# Ranking minibinder variants against a Thermotoga IrrE N-terminal-like protein

How does a small protein cover hydrophobic side chains that lie among carboxylates and exposed backbone groups? That was the problem at this site on the IrrE N-terminal-like domain-containing protein from Thermotoga. Burying nonpolar surface is favorable, but any polar group stripped of water along the way needs a new partner.

Target sequence: MINLELGKDFLDRFTKVCEFLRVEPSLDVVVFECESLEEFHEITGMPYHTGGVYHEGVIYTQPLDVLRRKNSLEATILHELLHHVLEMYFDLPRWMEEGVVLAVLGVKPEEVFGYHRDCLLRFMEKVRYEEIPDLVDRYRRSSVERR

Starting binder: QIIFAGSSLGEAPEGGPQDSPEERALRREFAEKTAEYNERRREIDEDDEERLLELAEEVARDLRAIVAAARA

Folding the sequences together gives this model.
Amino acid sequence: MINLELGKDFLDRFTKVCEFLRVEPSLDVVVFECESLEEFHEITGMPYHTGGVYHEGVIYTQPLDVLRRKNSLEATILHELLHHVLEMYFDLPRWMEEGVVLAVLGVKPEEVFGYHRDCLLRFMEKVRYEEIPDLVDRYRRSSVERR
Amino acid sequence: QIIFAGSSLGEAPEGGPQDSPEERALRREFAEKTAEYNERRREIDEDDEERLLELAEEVARDLRAIVAAARA
Repeated sequence: MINLELGKDFLDRFTKVCEFLRVEPSLDVVVFECESLEEFHEITGMPYHTGGVYHEGVIYTQPLDVLRRKNSLEATILHELLHHVLEMYFDLPRWMEEGVVLAVLGVKPEEVFGYHRDCLLRFMEKVRYEEIPDLVDRYRRSSVERR
Repeated sequence: QIIFAGSSLGEAPEGGPQDSPEERALRREFAEKTAEYNERRREIDEDDEERLLELAEEVARDLRAIVAAARA
């Protein structure tokens, strides 16, 4: 239930990534748009250069106008939405979940830094792209544990 | 902007005194409200889009109310 004007290209890309990961796409999230960068930091504890955070069914974002001005709105939402579906179906180690999200989005190591870059590099060293669906499937939750 | 974070709410870097008690309390209230609504969401048929949308809108309003109360 995202109350955003996301383009058909966004939804098509999201659906295709979910098919690749062998999960059913879900838009069953709450989007909480913070009113300022300061409110975003107060609520999430994240630095101001972080555009969004996913936690237990909620995507917290910087003001959407700010993200649009940075030309990063759709990428931010897609990144957090992938955490949603992965956490719904799989119990992945945190570094691996981050690596999967970055890899399926085609993010290159030179485009990220810090923890995220370390996760991506570690992931790419151990896992080929075509192996991703089989890898995450090893961590699949039972239907009783699905969140 | 090229930095994304997928982390749990309230998992700010352990930095010591920079996080005020008020900020930590706010994040705890958010975590508690979110947990409550996830329990309710699991009781709703995944095909019942209208009820899921109504719940999502209710959660967003409740989270906003928590912020408003903290600022009063």

The 72-residue binder had a long N-terminal loop followed by two helices. All structures and binding effects here were computed, not measured. Each design was made from and compared with the best one so far, called the reference.

1. For the Leu26Pro/Leu53Gly variant, the predicted strength of binding shrank sharply. Binder Leu26, in helix 1, had only grazed target Glu42 and Ile43, while Leu53, in helix 2, had no stable target contact. The variant could not be placed reliably on the target. Proline and glycine both tend to destabilize helices, so damage to the fold seemed likelier than loss of direct contacts.

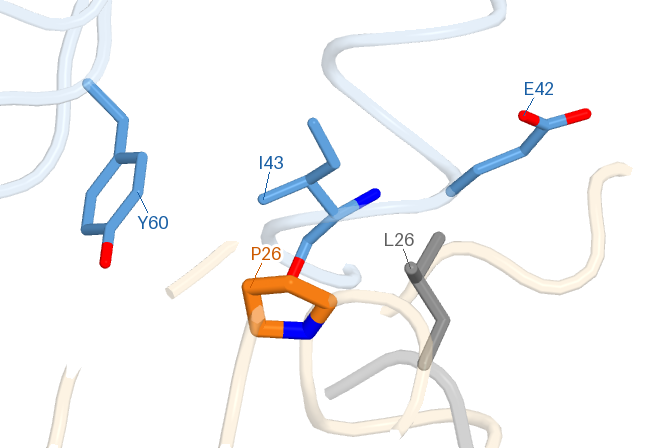
Leu26Pro laid onto the earlier pose, with the old side chain in gray, the new one in orange and target Glu42, Ile43 and Tyr60 in blue. Only one of the repeated predictions is pictured each time, with dashes for its possible hydrogen bonds; the text counts only contacts that most of the models share.

2. For the binder in complex with the target, Glu46Asp was predicted to be an affinity-enhancing change. This mutation in the loop between the helices kept the charge but removed a methylene, and neither residue held a target contact. Elsewhere, binder Arg42 gained packing against target Arg147, binder Gln1 left target Lys70, and binder Arg41 lost its hydrogen bond to the backbone of target Asp28. The benefit was presumably indirect. This design became the reference.

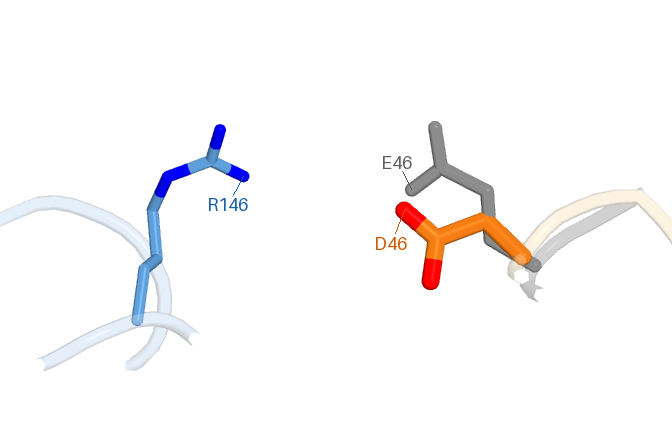
Glu46Asp, shown with target Arg146.

3. The Glu14Lys/Leu26Val/Thr34Val variant showed reduced predicted binding to the target. In the binder's N-terminal loop, Glu14 had no regular partner, whereas Lys14 brought a positive charge near target Arg94. In helix 1, Val26 lost leucine's light contact with target Glu42 and Ile43, while Val34 kept threonine's packing against target Glu56 and added Val58. The binder shifted, and its Arg42 left target Arg147. Charge repulsion may have contributed, but the mutations' effects could not be separated.

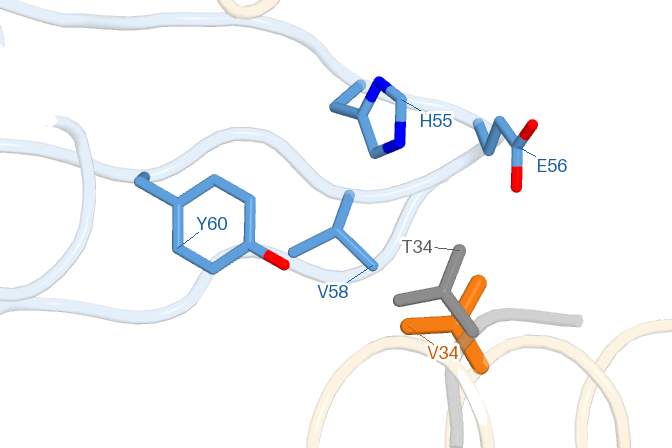
Thr34Val, shown with target His55, Glu56, Val58 and Tyr60.

4. What Ser7Leu did to modelled binding was weaken it greatly. Binder Ser7, in the N-terminal loop, had just brushed target Tyr54, and the leucine variant gave no dependable complex. The loop may have needed a small or polar residue here, though so slight a contact did not explain the size of the loss.

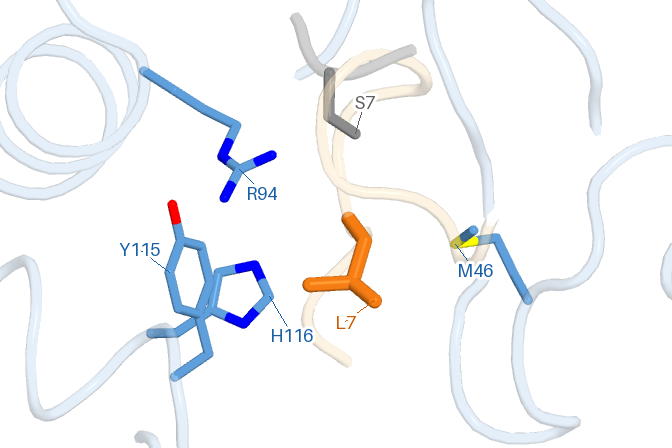
Ser7Leu laid onto the earlier pose, with target Met46, Arg94, Tyr115 and His116.

5. For the Leu9Arg/Ala25Glu/Val67Ala variant, predicted affinity relative to the reference rose. In the binder's loop, Arg9 kept the backbone hydrogen bond to target His55 but gave up leucine's packing against Thr44 and His55. Binder position 25, in helix 1, had no lasting contact before or after. In helix 2, Ala67 still skimmed target Phe32 and Glu39 but no longer reached Ile43. These contacts did not account for the gain. All three mutations were carried into the new reference.

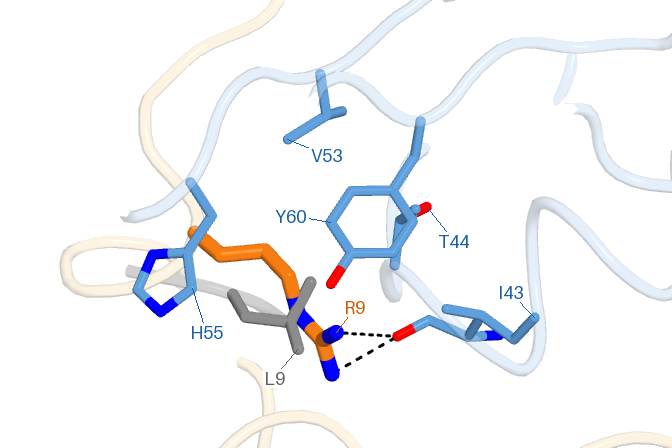
Leu9Arg, shown with target Ile43, Thr44, Val53, His55 and Tyr60.

6. Next to the reference, the Asp46Ala variant was predicted to bind far worse. Binder Asp46 had no persistent contact with the target, yet replacing it left the binding geometry uncertain. Aspartate may have supported the connecting loop in this particular sequence, but the interface offered no direct explanation.

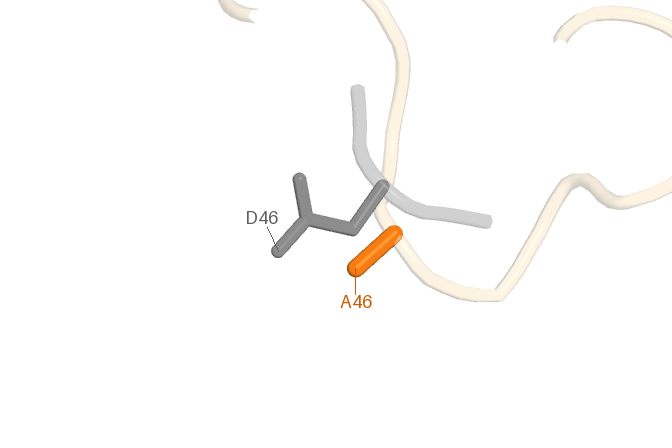
Asp46Ala, with no target residue close enough to be drawn.

7. For the Phe30Tyr/Tyr37His variant, computed binding strength dropped steeply. Both positions lay in binder helix 1, where Phe30 had nestled against target Phe32, Ile43 and Tyr60, and Tyr37 had rested on target Val30 and Gly57. No reliable bound arrangement emerged. A hydroxyl at position 30 could have been costly to bury, and the smaller, more polar histidine could have covered its patch less well. Either or both might have been responsible.

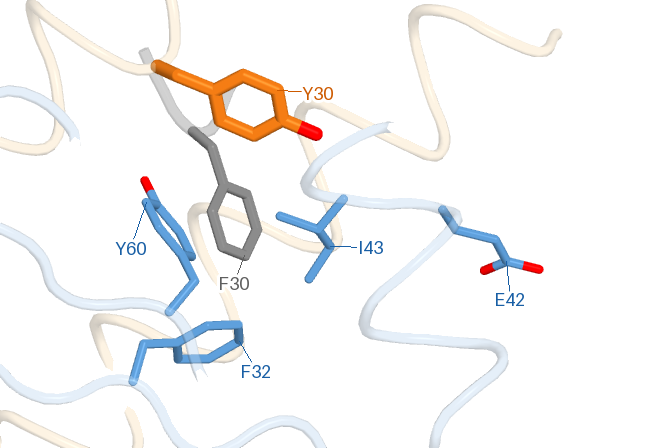
Phe30Tyr, shown with target Phe32, Glu42, Ile43 and Tyr60.

8. In the modelled complex, Arg9Tyr was a roughly affinity-neutral change. Binder Arg9 had made a backbone hydrogen bond to target His55, whereas Tyr9 found no consistent partner. Nearby, binder Phe4 gained packing against target Gly51. The loop seemed able to trade one contact for another at little cost. The reference kept Arg9.

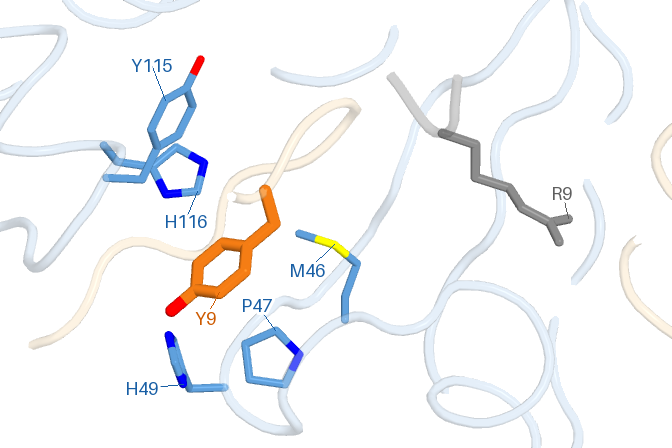
Arg9Tyr, with the old binder laid onto the new pose near target Met46, Pro47, His49, Tyr115 and His116.

9. The Glu23Met/Arg41Met/Val59Met variant showed greatly reduced binding in the prediction. In binder helix 1, Glu23 had lain against the like-charged target Glu42, and Arg41 had packed and formed a salt bridge with target Asp28. In helix 2, Val59 had met target Val30. The variant's placement was unresolved. Any relief of repulsion was perhaps outweighed by removing the salt bridge or crowding Val30.

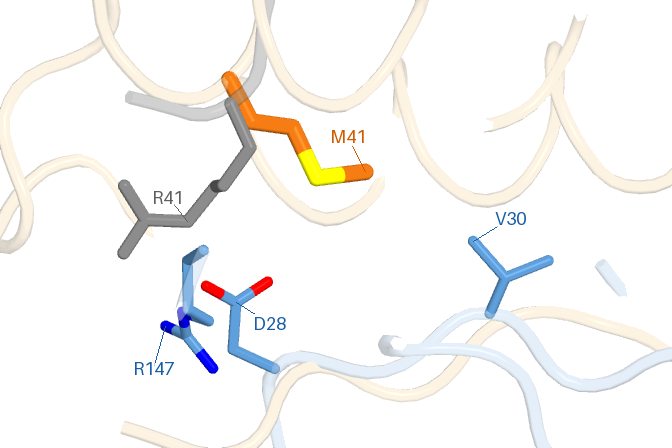
Arg41Met laid onto the earlier pose, with target Asp28, Val30 and Arg147.

10. What Glu14Leu/Arg42Trp/Arg71Asn did to predicted binding was weaken it severely. Binder Glu14 had lacked a steady partner, but Arg42 in helix 1 had leaned on target Arg147, and Arg71 in helix 2 had formed salt bridges with target Glu35 and Glu39. The new contacts could not be assigned with confidence. Short, neutral asparagine cannot make salt bridges, which suggested one cause without excluding the other mutations.

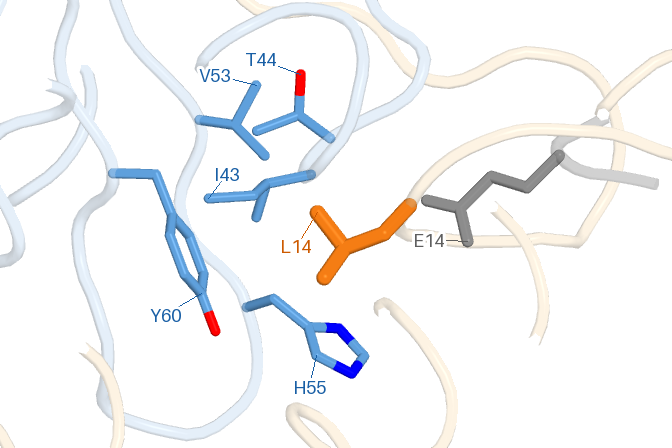
Glu14Leu laid onto the earlier pose, with target Ile43, Thr44, Val53, His55 and Tyr60.

11. For the Arg41Lys/Asp46Ala variant, computed affinity rose above that of the reference. Binder Lys41 exchanged arginine's salt bridge and packing with target Asp28 for a hydrogen bond to that residue's backbone. Binder Ala46 now lightly touched Asp28, and binder Tyr37 also gained a hydrogen bond to its backbone. Since Asp46Ala alone had fared badly in design 6, lysine made the difference when alanine was present, perhaps by letting this region settle differently. Lysine was not tested with Asp46. The pair entered the reference.

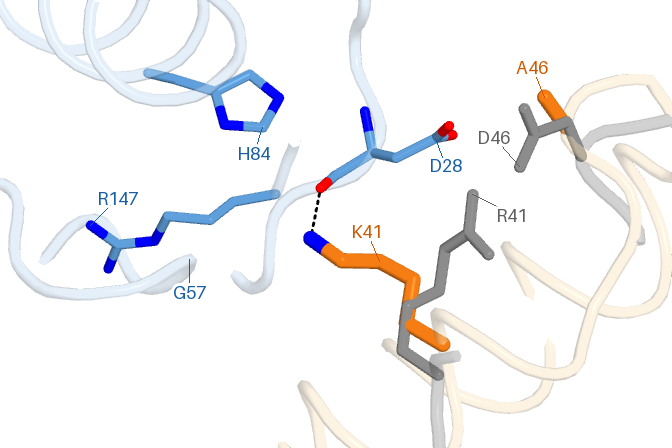
Arg41Lys and Asp46Ala, shown with target Asp28, Gly57, His84 and Arg147.

12. Compared with the reference, the Leu63Ile variant was expected to bind much worse. Binder Leu63, in helix 2, had sat against target Phe32, and its isomer yielded no trustworthy complex. With size and hydrophobicity nearly unchanged, shape was the likely issue. Isoleucine branches next to the backbone, which may have suited both the helix and the aromatic contact less well.

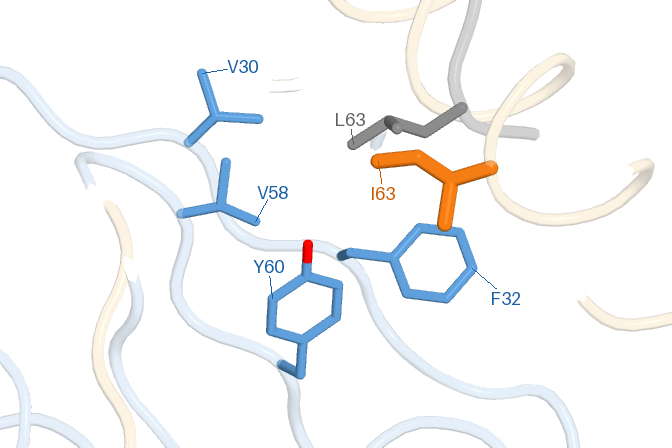
Leu63Ile, shown with target Val30, Phe32, Val58 and Tyr60.

13. For the Arg64Lys variant, the predicted strength of binding shrank. In binder helix 2, lysine preserved the packing against target Phe32 and the hydrogen bond to the Glu33 backbone. However, it lost arginine's packing against target Glu35 and the salt bridges to Glu35 and Glu39, and the binder moved. Positive charge alone was apparently no substitute for arginine's reach and broad guanidinium group.

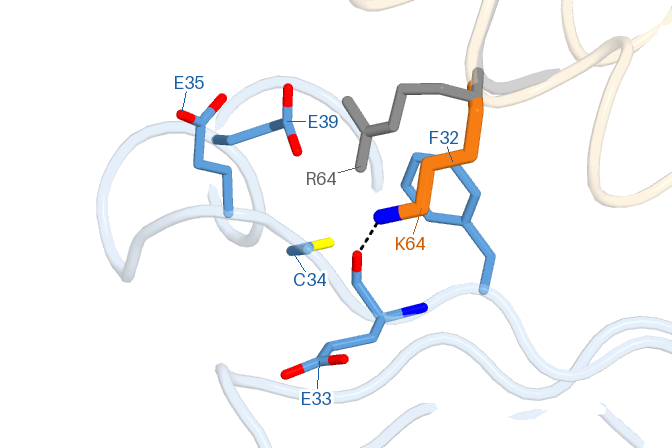
Arg64Lys, shown with target Phe32, Glu33, Cys34, Glu35 and Glu39.

14. For the binder in complex with the target, Phe4Tyr/Tyr37Met/Leu53Ile was computed to be a strongly affinity-reducing change. Binder Phe4 had made glancing contact with target His79, Glu111, Val112 and His116, as had binder Leu53 with target Met1. Binder Tyr37 had covered target Val29, Val30 and Gly57 while hydrogen bonding to the Asp28 backbone. The variant had no well-defined bound position. Losing the ring and hydroxyl at position 37 was a plausible cause, though not an isolated one.

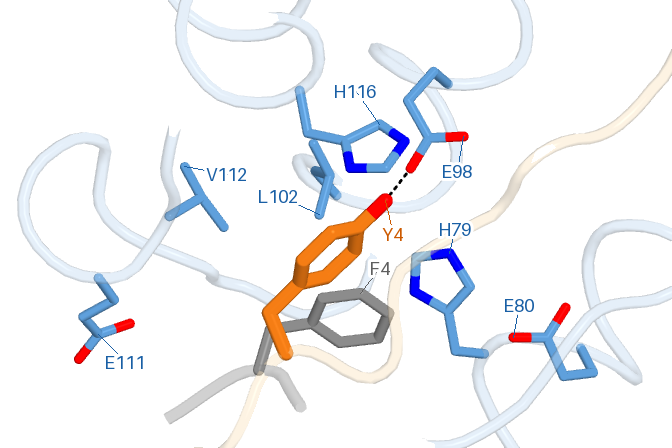
Phe4Tyr, shown with target residues including His79, Glu111, Val112 and His116.

15. The effect of Lys41Ile on predicted binding was to weaken it drastically. Binder Lys41 had hydrogen bonded to the backbone of target Asp28, and no convincing complex was obtained with isoleucine. A branched hydrocarbon side chain cannot donate a hydrogen bond and was probably a poor neighbor for the acidic loop.

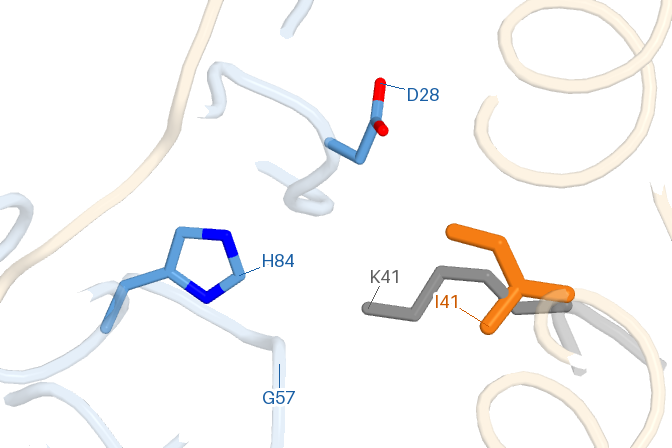
Lys41Ile laid onto the earlier pose, with target Asp28, Gly57 and His84.

16. For the Ala46Phe variant, expected affinity fell far below that of the reference. Binder Ala46 had only just reached target Asp28, and the variant's docking was too uncertain to interpret. A bulky ring may have disturbed the connecting loop, but the contacts did not establish this.

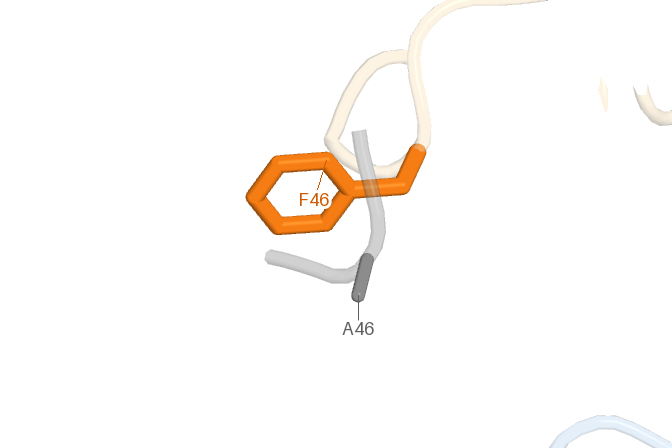
Ala46Phe, with no target residue near enough to be shown.

The best design overall was design 11, which carried Leu9Arg, Ala25Glu, Arg41Lys, Glu46Ala and Val67Ala relative to the start. It was predicted to bind far better than the starting binder, and its interface was modelled with confidence.

Final binder: QIIFAGSSRGEAPEGGPQDSPEERELRREFAEKTAEYNERKREIDADDEERLLELAEEVARDLRAIAAAARA

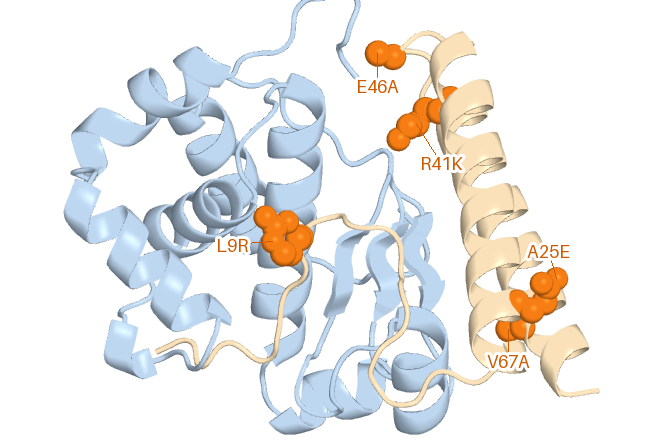
The whole final complex, with the target in pale blue, the binder in pale orange and side chains that differ from the start as orange spheres.

So what did this target want? The predictions favored a closely fitted hydrophobic center, with binder Phe30 against target Phe32, Ile43 and Tyr60, binder Leu63 against Phe32, and binder Tyr37, Ala56 and Val59 against Val30. The preference for leucine over isoleucine at 63 was tested directly, whereas support for the aromatics at 30 and 37 and the compact valine at 59 came from combined mutations.

Around that center, they favored basic side chains matched to their partners: binder Arg64 at target Glu35 and Glu39, binder Arg71 at Glu35, and binder Lys41, paired with a small Ala46, at the backbone of target Asp28. Binder Arg27 and Asn38 also hydrogen bonded to the target backbone but were never varied. Binder position 9 looked more permissive, and its arginine ended up beside target Arg94 and Tyr115 while binder Gly10 and Ala12 engaged target His55.

The predictions argued against leucine at binder position 7, a hydrophobic residue at 41, a bulky ring at 46 and, less directly, helix-breaking residues within the helices. They also favored judging conservative swaps by their surroundings, since arginine to lysine helped at 41 alongside Ala46 but hurt at 64.